The target is an Abi-like protein from Burkholderiaceae.

Target sequence: MTLVPGKKIKAETFQFASGATSNKWTNWSALDVPGIHTGSSFIKNEVQPALLTAYATNISSLDVLLNWYRFYKELRNSIAHHGGVIRQENVDAYETASLGSLASAGIKRNFSGVKPILGGKINLELHDAVLFLAIIQRLSFAFDAKYCHTNQAEANLIARLRGALADSPAPYELTAERKASWIKKFLMHRGGITPSSLPTAEAWLKSNNVLTIKVI

Starting minibinder: FFFFNFLILYRFEKGDDGSTYLEVTIYDPKDNKYVIFDIDDDKTDSEKIQKKLQFLILIVLDFFEKVLDDS

A model of the two together, with the target as the first chain:
């Protein structure tokens, strides 16, 4: 990962410190290091401030998200390497995660699966998958709020928006009101962003050859 | 919620037979494409559903961690 200037970050380095009960997030502490802005002024002035505000409003404890992430990561380890058998690491990660309130991370759903019992088998319900997806979404959002200022992050966003248009093309022309609404929904649903200025967002989309909608 | 480096969307859908599906859409940065994964809850085969749920965890973590890799 080159989204943090001067620091190479790999998926392996974003793992937790040893032990399921550790609350040290050394890899994730890179999220708190101010980076040098290398992306466009649109990201710096319109996107990052909005993401940081939404982060502060909705996520009062990153540790809750990280502890639940660790629980699901230990489930993955059991699935991949231990035949889906619950080990002490799974039990410890569950106990640590259960101390925190998911409401503090903006998640209304609680874990509803079978409490892990040492030596038992993993037994998930559909709602446990939904909780997992919600955890990953919030962690990804926290990452973007802190690191969206890099050239790589902006390039990834542009590529994702282009991919979305390849799948579902934009209208060729719209009224001015419908164009503004369409662009807002597009950026929100496909880009995960809500810029404060739609004219600035439209200019950014046009200058990066992502989207042009004519006005009737 | 959406994010620059990894996009995951999910919603519940109703099938023509009244069953509930969990539709998961994942952005694949390798191919710059969206991948759709469905979990069908209308057929009561608990082992099949369990395998799908466990596979969802595996694949989502694989994609999420790929976003963090440096190339």
């Amino acid at each position: 990962m080159t989204l943090v200037p001067g620091k190479k970050i790999k998926a392996e380095t974003f793992q937790f410190a040893s032990g399921a009960t550790s609350n040290k997030w050394t890899n994730w502490s890179a999220l708190d290091v101010p980076g040098i802005h290398t992306g466009s002024s649109f990201i710096k002035n319109e996107v990052q401030p909005a993401l940081l505000t939404a982060y502060a409003t909705n996520i009062s404890s990153l540790d809750v998200l990280l502890n639940w992430y660790r629980f699901y990561k230990e489930l993955r380890n059991s699935i991949a390497h231990h035949g889906g058998v619950i080990r002490q690491e799974n039990v410890d990660a569950y106990e640590t995660a259960s101390l925190g309130s998911l409401a503090s991370a903006g998640i209304k759903r609680n874990f509803s699966g079978v409490k892990p019992i040492l030596g038992g088998k993993i037994n998930l319900e559909l709602h446990d998958a939904v909780l997992f997806l919600a955890i990953i979404q919030r962690l990804s959002f926290a990452f973007d709020a802190k690191y969206c200022h890099t050239n790589q992050a902006e390039a990834n966003l542009i590529a994702r928006l282009r991919g979305a248009l390849a799948d579902s093309p934009a209208p060729y022309e719209l009224t001015a009101e419908r164009k503004a609404s369409w662009i807002k929904k597009f950026l929100m649903h496909r880009g995960g962003i809500t810029p404060s200025s739609l004219p600035t967002a439209e200019a950014w989309l046009k200058s990066n050859n992502v989207l042009t909608i004519k006005v009737i | 919620f959406f994010f620059f480096n990894f996009l995951i969307l999910y919603r519940f859908e109703k099938g023509d037979d009244g069953s509930t599906y969990l539709e998961v859409t994942i952005y694949d940065p390798k191919d710059n494409k969206y991948v759709i994964f469905d979990i069908d809850d209308d057929k009561t085969d608990s082992e099949k559903i369990q395998k799908k749920l466990q596979f969802l965890i595996l694949i989502v973590l694989d994609f999420f961690e790929k976003v963090l890799d440096d190339s």

All structures and effects on binding described here are computed, not measured.

## Round 1

Should the binder mutations F to Y at position 3, Y to E at 27 and D to I at 70 go into affinity maturation?

They are optional; predicted binding is about the same. The binder shifts, with Y3 against target D144, E27 salt-bridging target R160, and I70 meeting target I9 and V33. These contacts bring no clear gain, so the starting design remains the template, the running best that is replaced only when beaten.

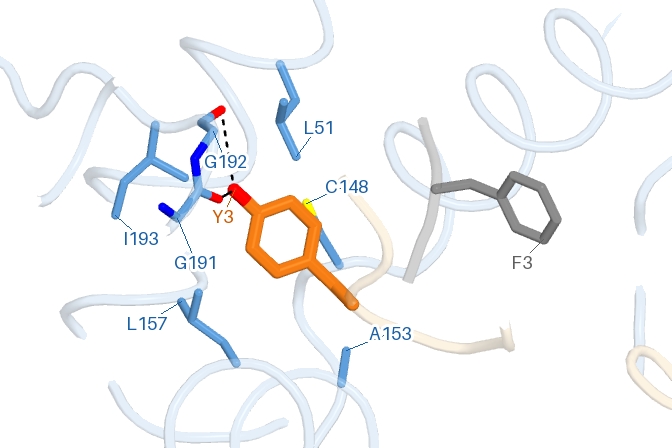
F to Y at position 3 near target L51, C148 and L157, with the old binder overlaid on the new pose (old side chain gray, new orange, target blue). Each close-up shows one of several predicted models, with close polar atoms joined by dashes; only those that persist from model to model count as bonds in the text.

## Round 2

Does combining F to V at position 6, I to V at 57 and L to E at 61 improve binding, or is it a liability?

It's predicted to be a serious liability, and the binder cannot be placed reliably. In the template's helix, I57 and L61 rest on target F132, with target Y72 and Y69 alongside. Shrinking one and charging the other probably spoils this hydrophobic fit.

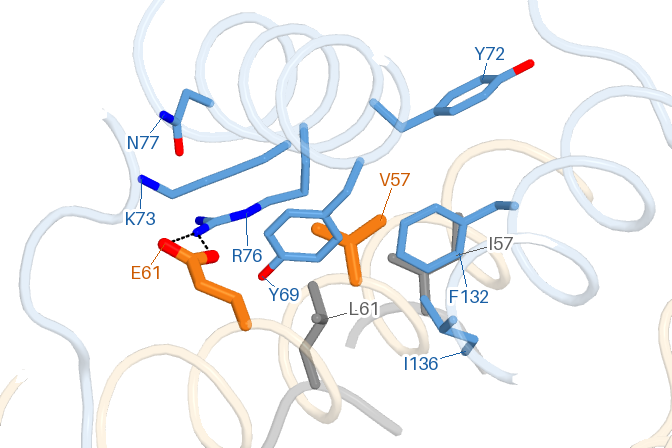
L to E at position 61 and I to V at 57, near target Y69, Y72 and F132.

## Round 3

What would you expect F to Y at position 2, F to I at 4 and I to L at 8 to do to binding?

The prediction is that they strengthen it, and this variant becomes the template. Binder position 4 trades a backbone hydrogen bond to target D144 for packing against D144, C148 and A153. On the first strand, L8 keeps target L133 and Q137 and adds I136, while binder Y2 stays marginal. Broader nonpolar contact may explain the shared gain.

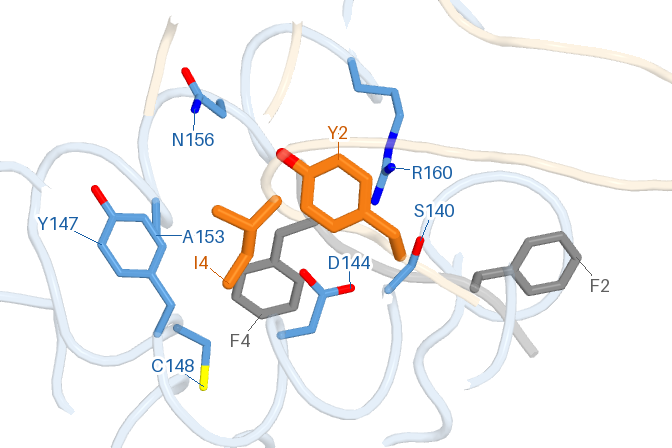
F to Y at position 2 and F to I at 4, near target D144, C148 and A153.

## Round 4

Is combining F to Q at position 3, L to K at 22 and L to E at 68 expected to enhance or reduce affinity?

It is expected to reduce it sharply, with no dependable bound arrangement. The template's F3 touches target C148, its L22 target L126, and its L68 target A11 and F143. Polar or charged replacements likely suit these nonpolar partners poorly.

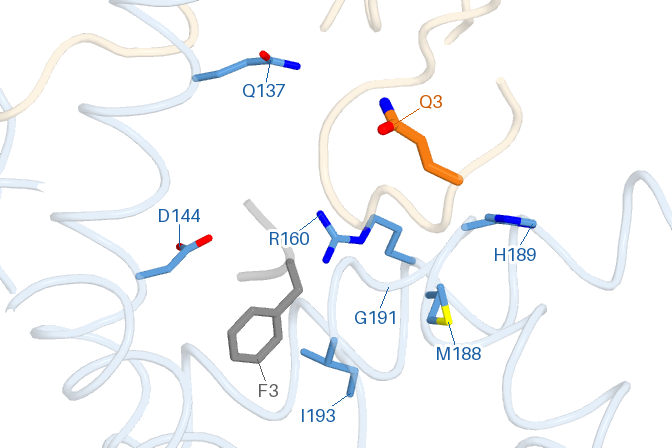
F to Q at position 3, overlaid on the earlier pose near target D144, R160 and I193.

## Round 5

Does binding get worse or better with L to P at position 8, Q to N at 50 and D to N at 69?

Most likely neither, as modelled, so the template stays. Although the binder shifts, P8 still meets target L133 and I136, and N50 still hydrogen-bonds to the backbone of target L124. Binder N69 removes a like-charge encounter with target E12 but finds no lasting partner.

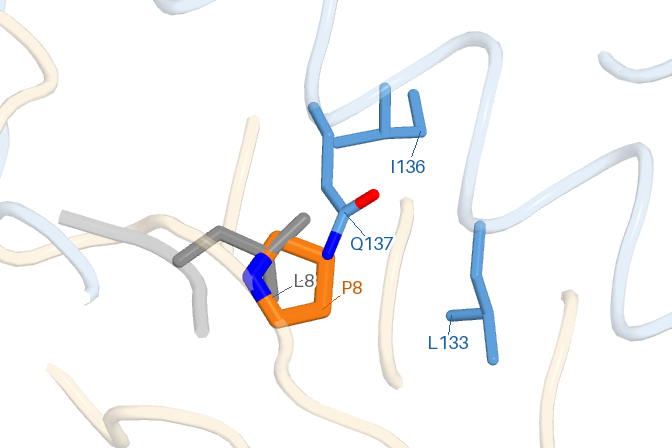
L to P at position 8, beside target L133, I136 and Q137.

## Round 6

Should L to A at position 7, L to Q at 53 and I to Y at 57 go into affinity maturation?

No; they are predicted to undermine binding badly, and no convincing complex emerges. The template's L7 lies against target R160, its L53 along target L124 to L126, and its I57 among target Y72, R76 and F132. Glutamine may be too polar for its site, and tyrosine too bulky.

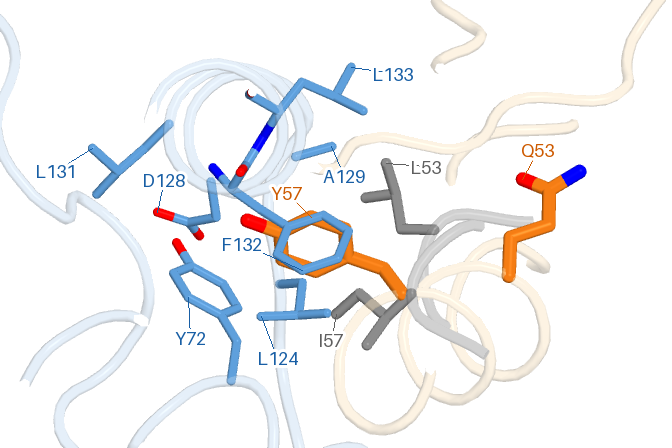
I to Y at position 57 and L to Q at 53, overlaid on the earlier pose near target Y72, L124 and F132.

## Round 7

Does combining F to I at position 12, L to E at 61 and E to K at 65 improve binding, or is it a liability?

It's a major predicted liability. The binder moves, I12 loses target L126, and E61 leaves target Y69, R76 and F132 for K73. Binder K65 forfeits the salt bridges to target K73 and R76. Lost packing and reversed charge may both contribute.

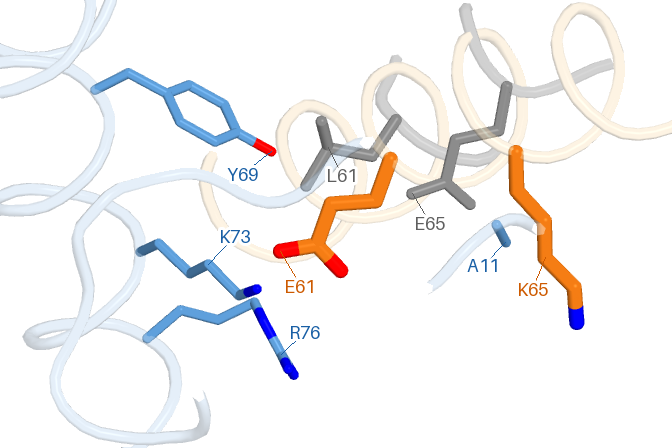
L to E at position 61 and E to K at 65 near target Y69, K73 and R76, with the old binder overlaid.

## Round 8

What would you expect I to L at position 57, L to A at 58 and L to A at 61 to do to binding?

They are expected to weaken it greatly. Binder L57 exchanges target Y72 for L124, binder A58 loses target I79, and binder A61 keeps only target F132. No charge changes, which suggests that this helix face needs side chains large enough to fill the space.

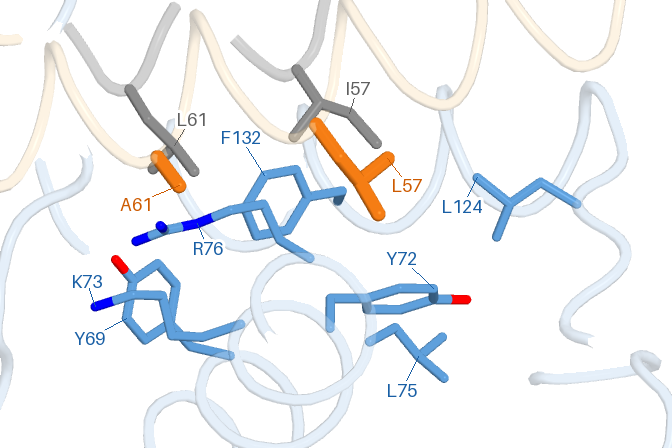
I to L at position 57 and L to A at 61, near target Y69, R76 and F132.

## Round 9

Is combining Q to E at position 50, L to M at 53 and E to K at 65 expected to enhance or reduce affinity?

It is expected to reduce it steeply. In a shifted pose, binder E50 lacks the hydrogen bonds to target N123 and L124, and M53 slides toward target A129 and F132. Binder K65 again loses both salt bridges, plausibly a heavy cost.

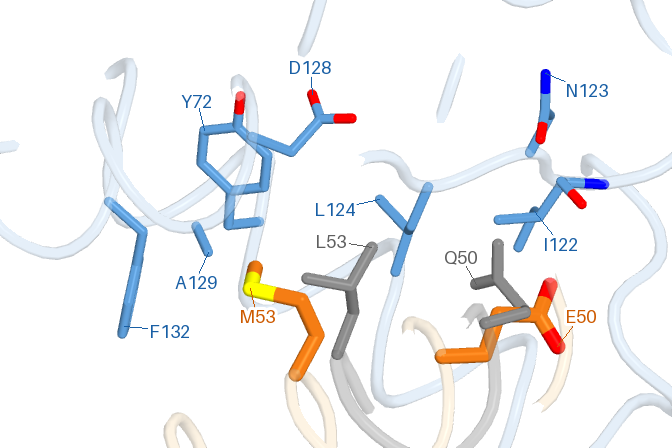
L to M at position 53 and Q to E at 50 near target N123, L124 and F132, with the old binder overlaid.

## Round 10

Does binding get worse or better with Y to L at position 2, L to I at 68 and S to L at 71?

Better, by prediction, and all three join the template. Binder positions 2 and 71 previously only graze the target; now L2 rests on target F141 and D144, and L71 on target F143 and Y147. Binder I68 swaps target A11 and F143 for F14. Covering aromatic rings with both chain ends probably helps.

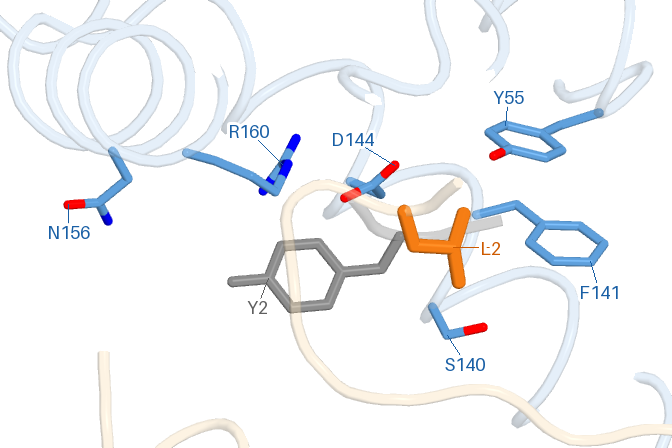
Y to L at position 2, near target F141 and D144.

## Round 11

Should F to S at position 3, I to F at 39 and D to L at 69 go into affinity maturation?

No; they seem to undermine modelled binding severely. In this template, F3 fills a pocket including target V47, L51, Y147, L157 and I193. Serine hydrogen-bonds to target D144 but leaves that pocket, a likely cost, and the binder shifts. Binder F39 gains target L126, while L69 loses target K10 and A11.

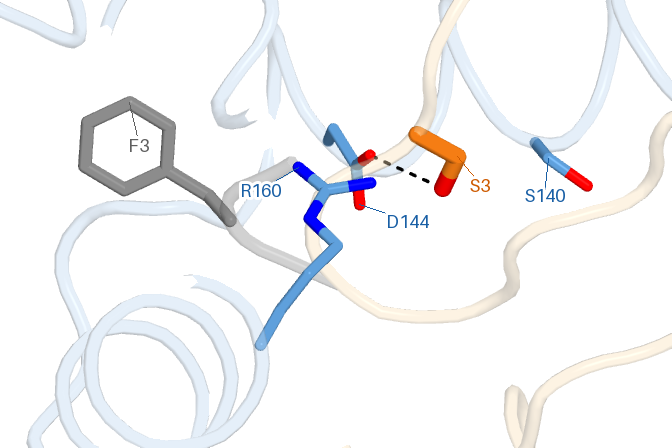
F to S at position 3 near target S140, D144 and R160, with the old binder overlaid.

## Round 12

Does combining F to M at position 1, F to I at 6 and T to P at 44 improve binding, or is it a liability?

It's a predicted liability. Binder M1 loses target R160, and I6 loses target I136 and S140, perhaps for want of the broad rings. Binder position 44 has no stable target partner either way, so contacts cannot explain any effect there.

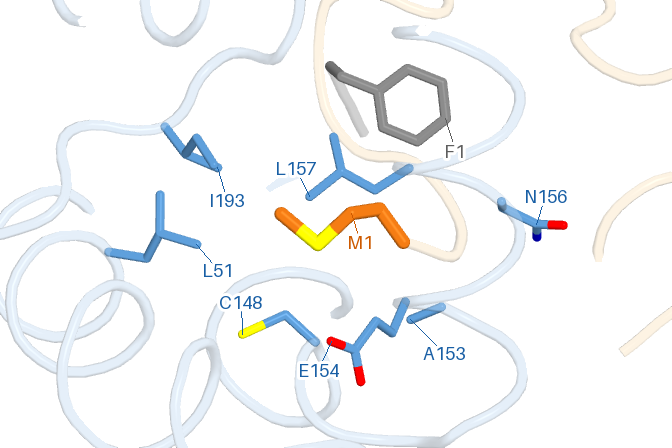
F to M at position 1 near target A153, N156 and L157, with the old binder overlaid.

## Round 13

What would you expect F to G at position 3, D to G at 45 and V to T at 60 to do to binding?

They are predicted to weaken it greatly. Binder G3 gives up the whole pocket, whereas T60 retains target F132 and I136, and position 45 stays off the interface. The missing ring is the likeliest cause, though floppier loops or threonine's polarity could contribute.

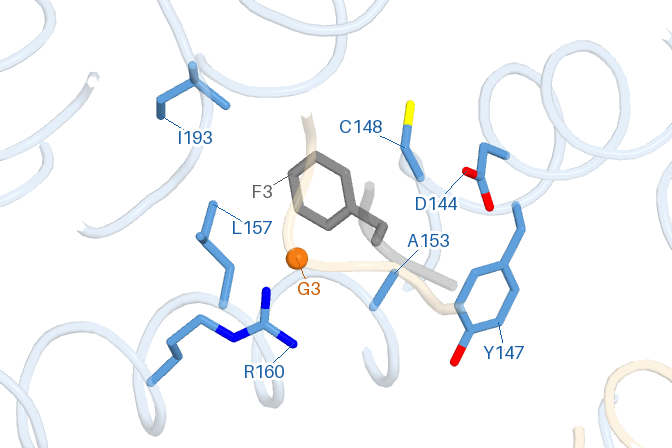
F to G at position 3, near target Y147, L157 and I193.

## Round 14

Is combining F to S at position 1, F to A at 3 and F to R at 12 expected to enhance or reduce affinity?

It is expected to reduce it. Binder S1 loses target R160, and A3 makes only backbone hydrogen bonds. Binder R12 leaves target L126 and brings positive charge near target R109. Binder I4 now reaches target L157, perhaps softening the loss of the F3 ring.

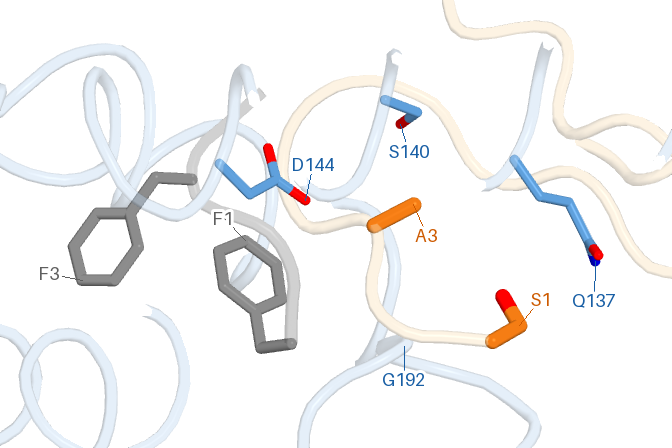
F to A at position 3 and F to S at 1 near target D144 and G192, with the old binder overlaid.

## Round 15

Does binding get worse or better with F to M at position 12, E to R at 65 and D to K at 69?

Much worse, as modelled. Binder R65 replaces the salt bridges with likely repulsion from target R76, echoing the lysine variants there. Binder K69 loses target K10 and A11, and M12 keeps target L126 but not V130.

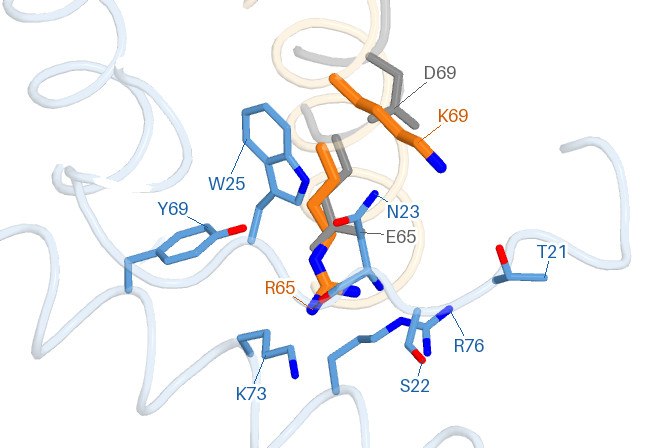
E to R at position 65 and D to K at 69 near target Y69, K73 and R76, with the old binder overlaid.

## Round 16

Should I to F at position 4, Y to D at 10 and L to I at 53 go into affinity maturation?

No; they are predicted to undermine binding. Binder F4 loses target D144 and Y147, D10 only brushes target L133 and Q137, and I53 loses target L126. As the binder shifts, its F3 also parts from target V47, L51 and L157, possibly displaced by its bulkier neighbour.

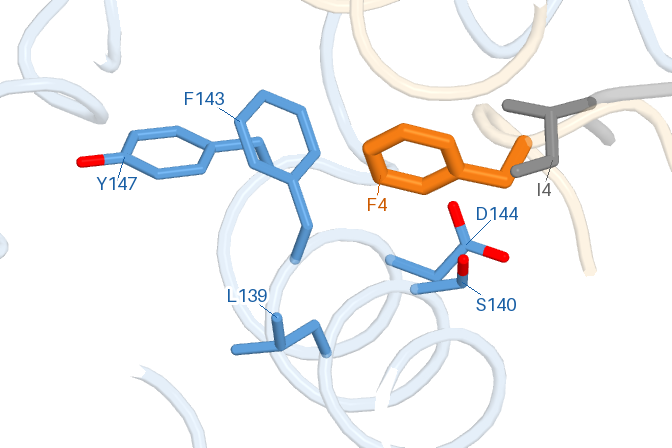
I to F at position 4, near target S140, F143 and D144.

## What does this target want from a binder?

The best predicted design carries the mutations of rounds 3 and 10, leaving it with L2, I4, L8, I68 and L71: FLFINFLLLYRFEKGDDGSTYLEVTIYDPKDNKYVIFDIDDDKTDSEKIQKKLQFLILIVLDFFEKVIDDL

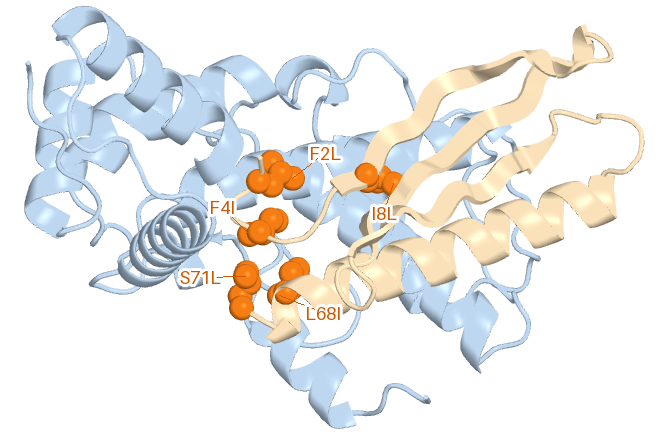
The final complex, with the target pale blue, the binder pale orange and side chains that differ from the start as orange spheres.

Mutations come in groups, so each position's role is an inference. The predictions favor an aromatic ring at binder position 3 for the pocket around target L51 and L157, flanked by aliphatic L2 and I4, with F1 and F6 retained. On the strands, they favor large, mostly nonpolar side chains at 8, 10, 12 and 22, covering target L126, V130 and L133.

Along the binder's helix, they favor an amide at 50 for hydrogen bonds around target N123, and full-sized aliphatic residues at 53, 57, 58 and 61 against target L124, I79 and F132. They also favor glutamate at 65 opposite target K73 and R76, and nonpolar residues at 68 and 71 beside target F14, F143 and Y147. They disfavor small side chains at binder position 3, shrunken or charged residues in the hydrophobic patches, and positive charge at 65.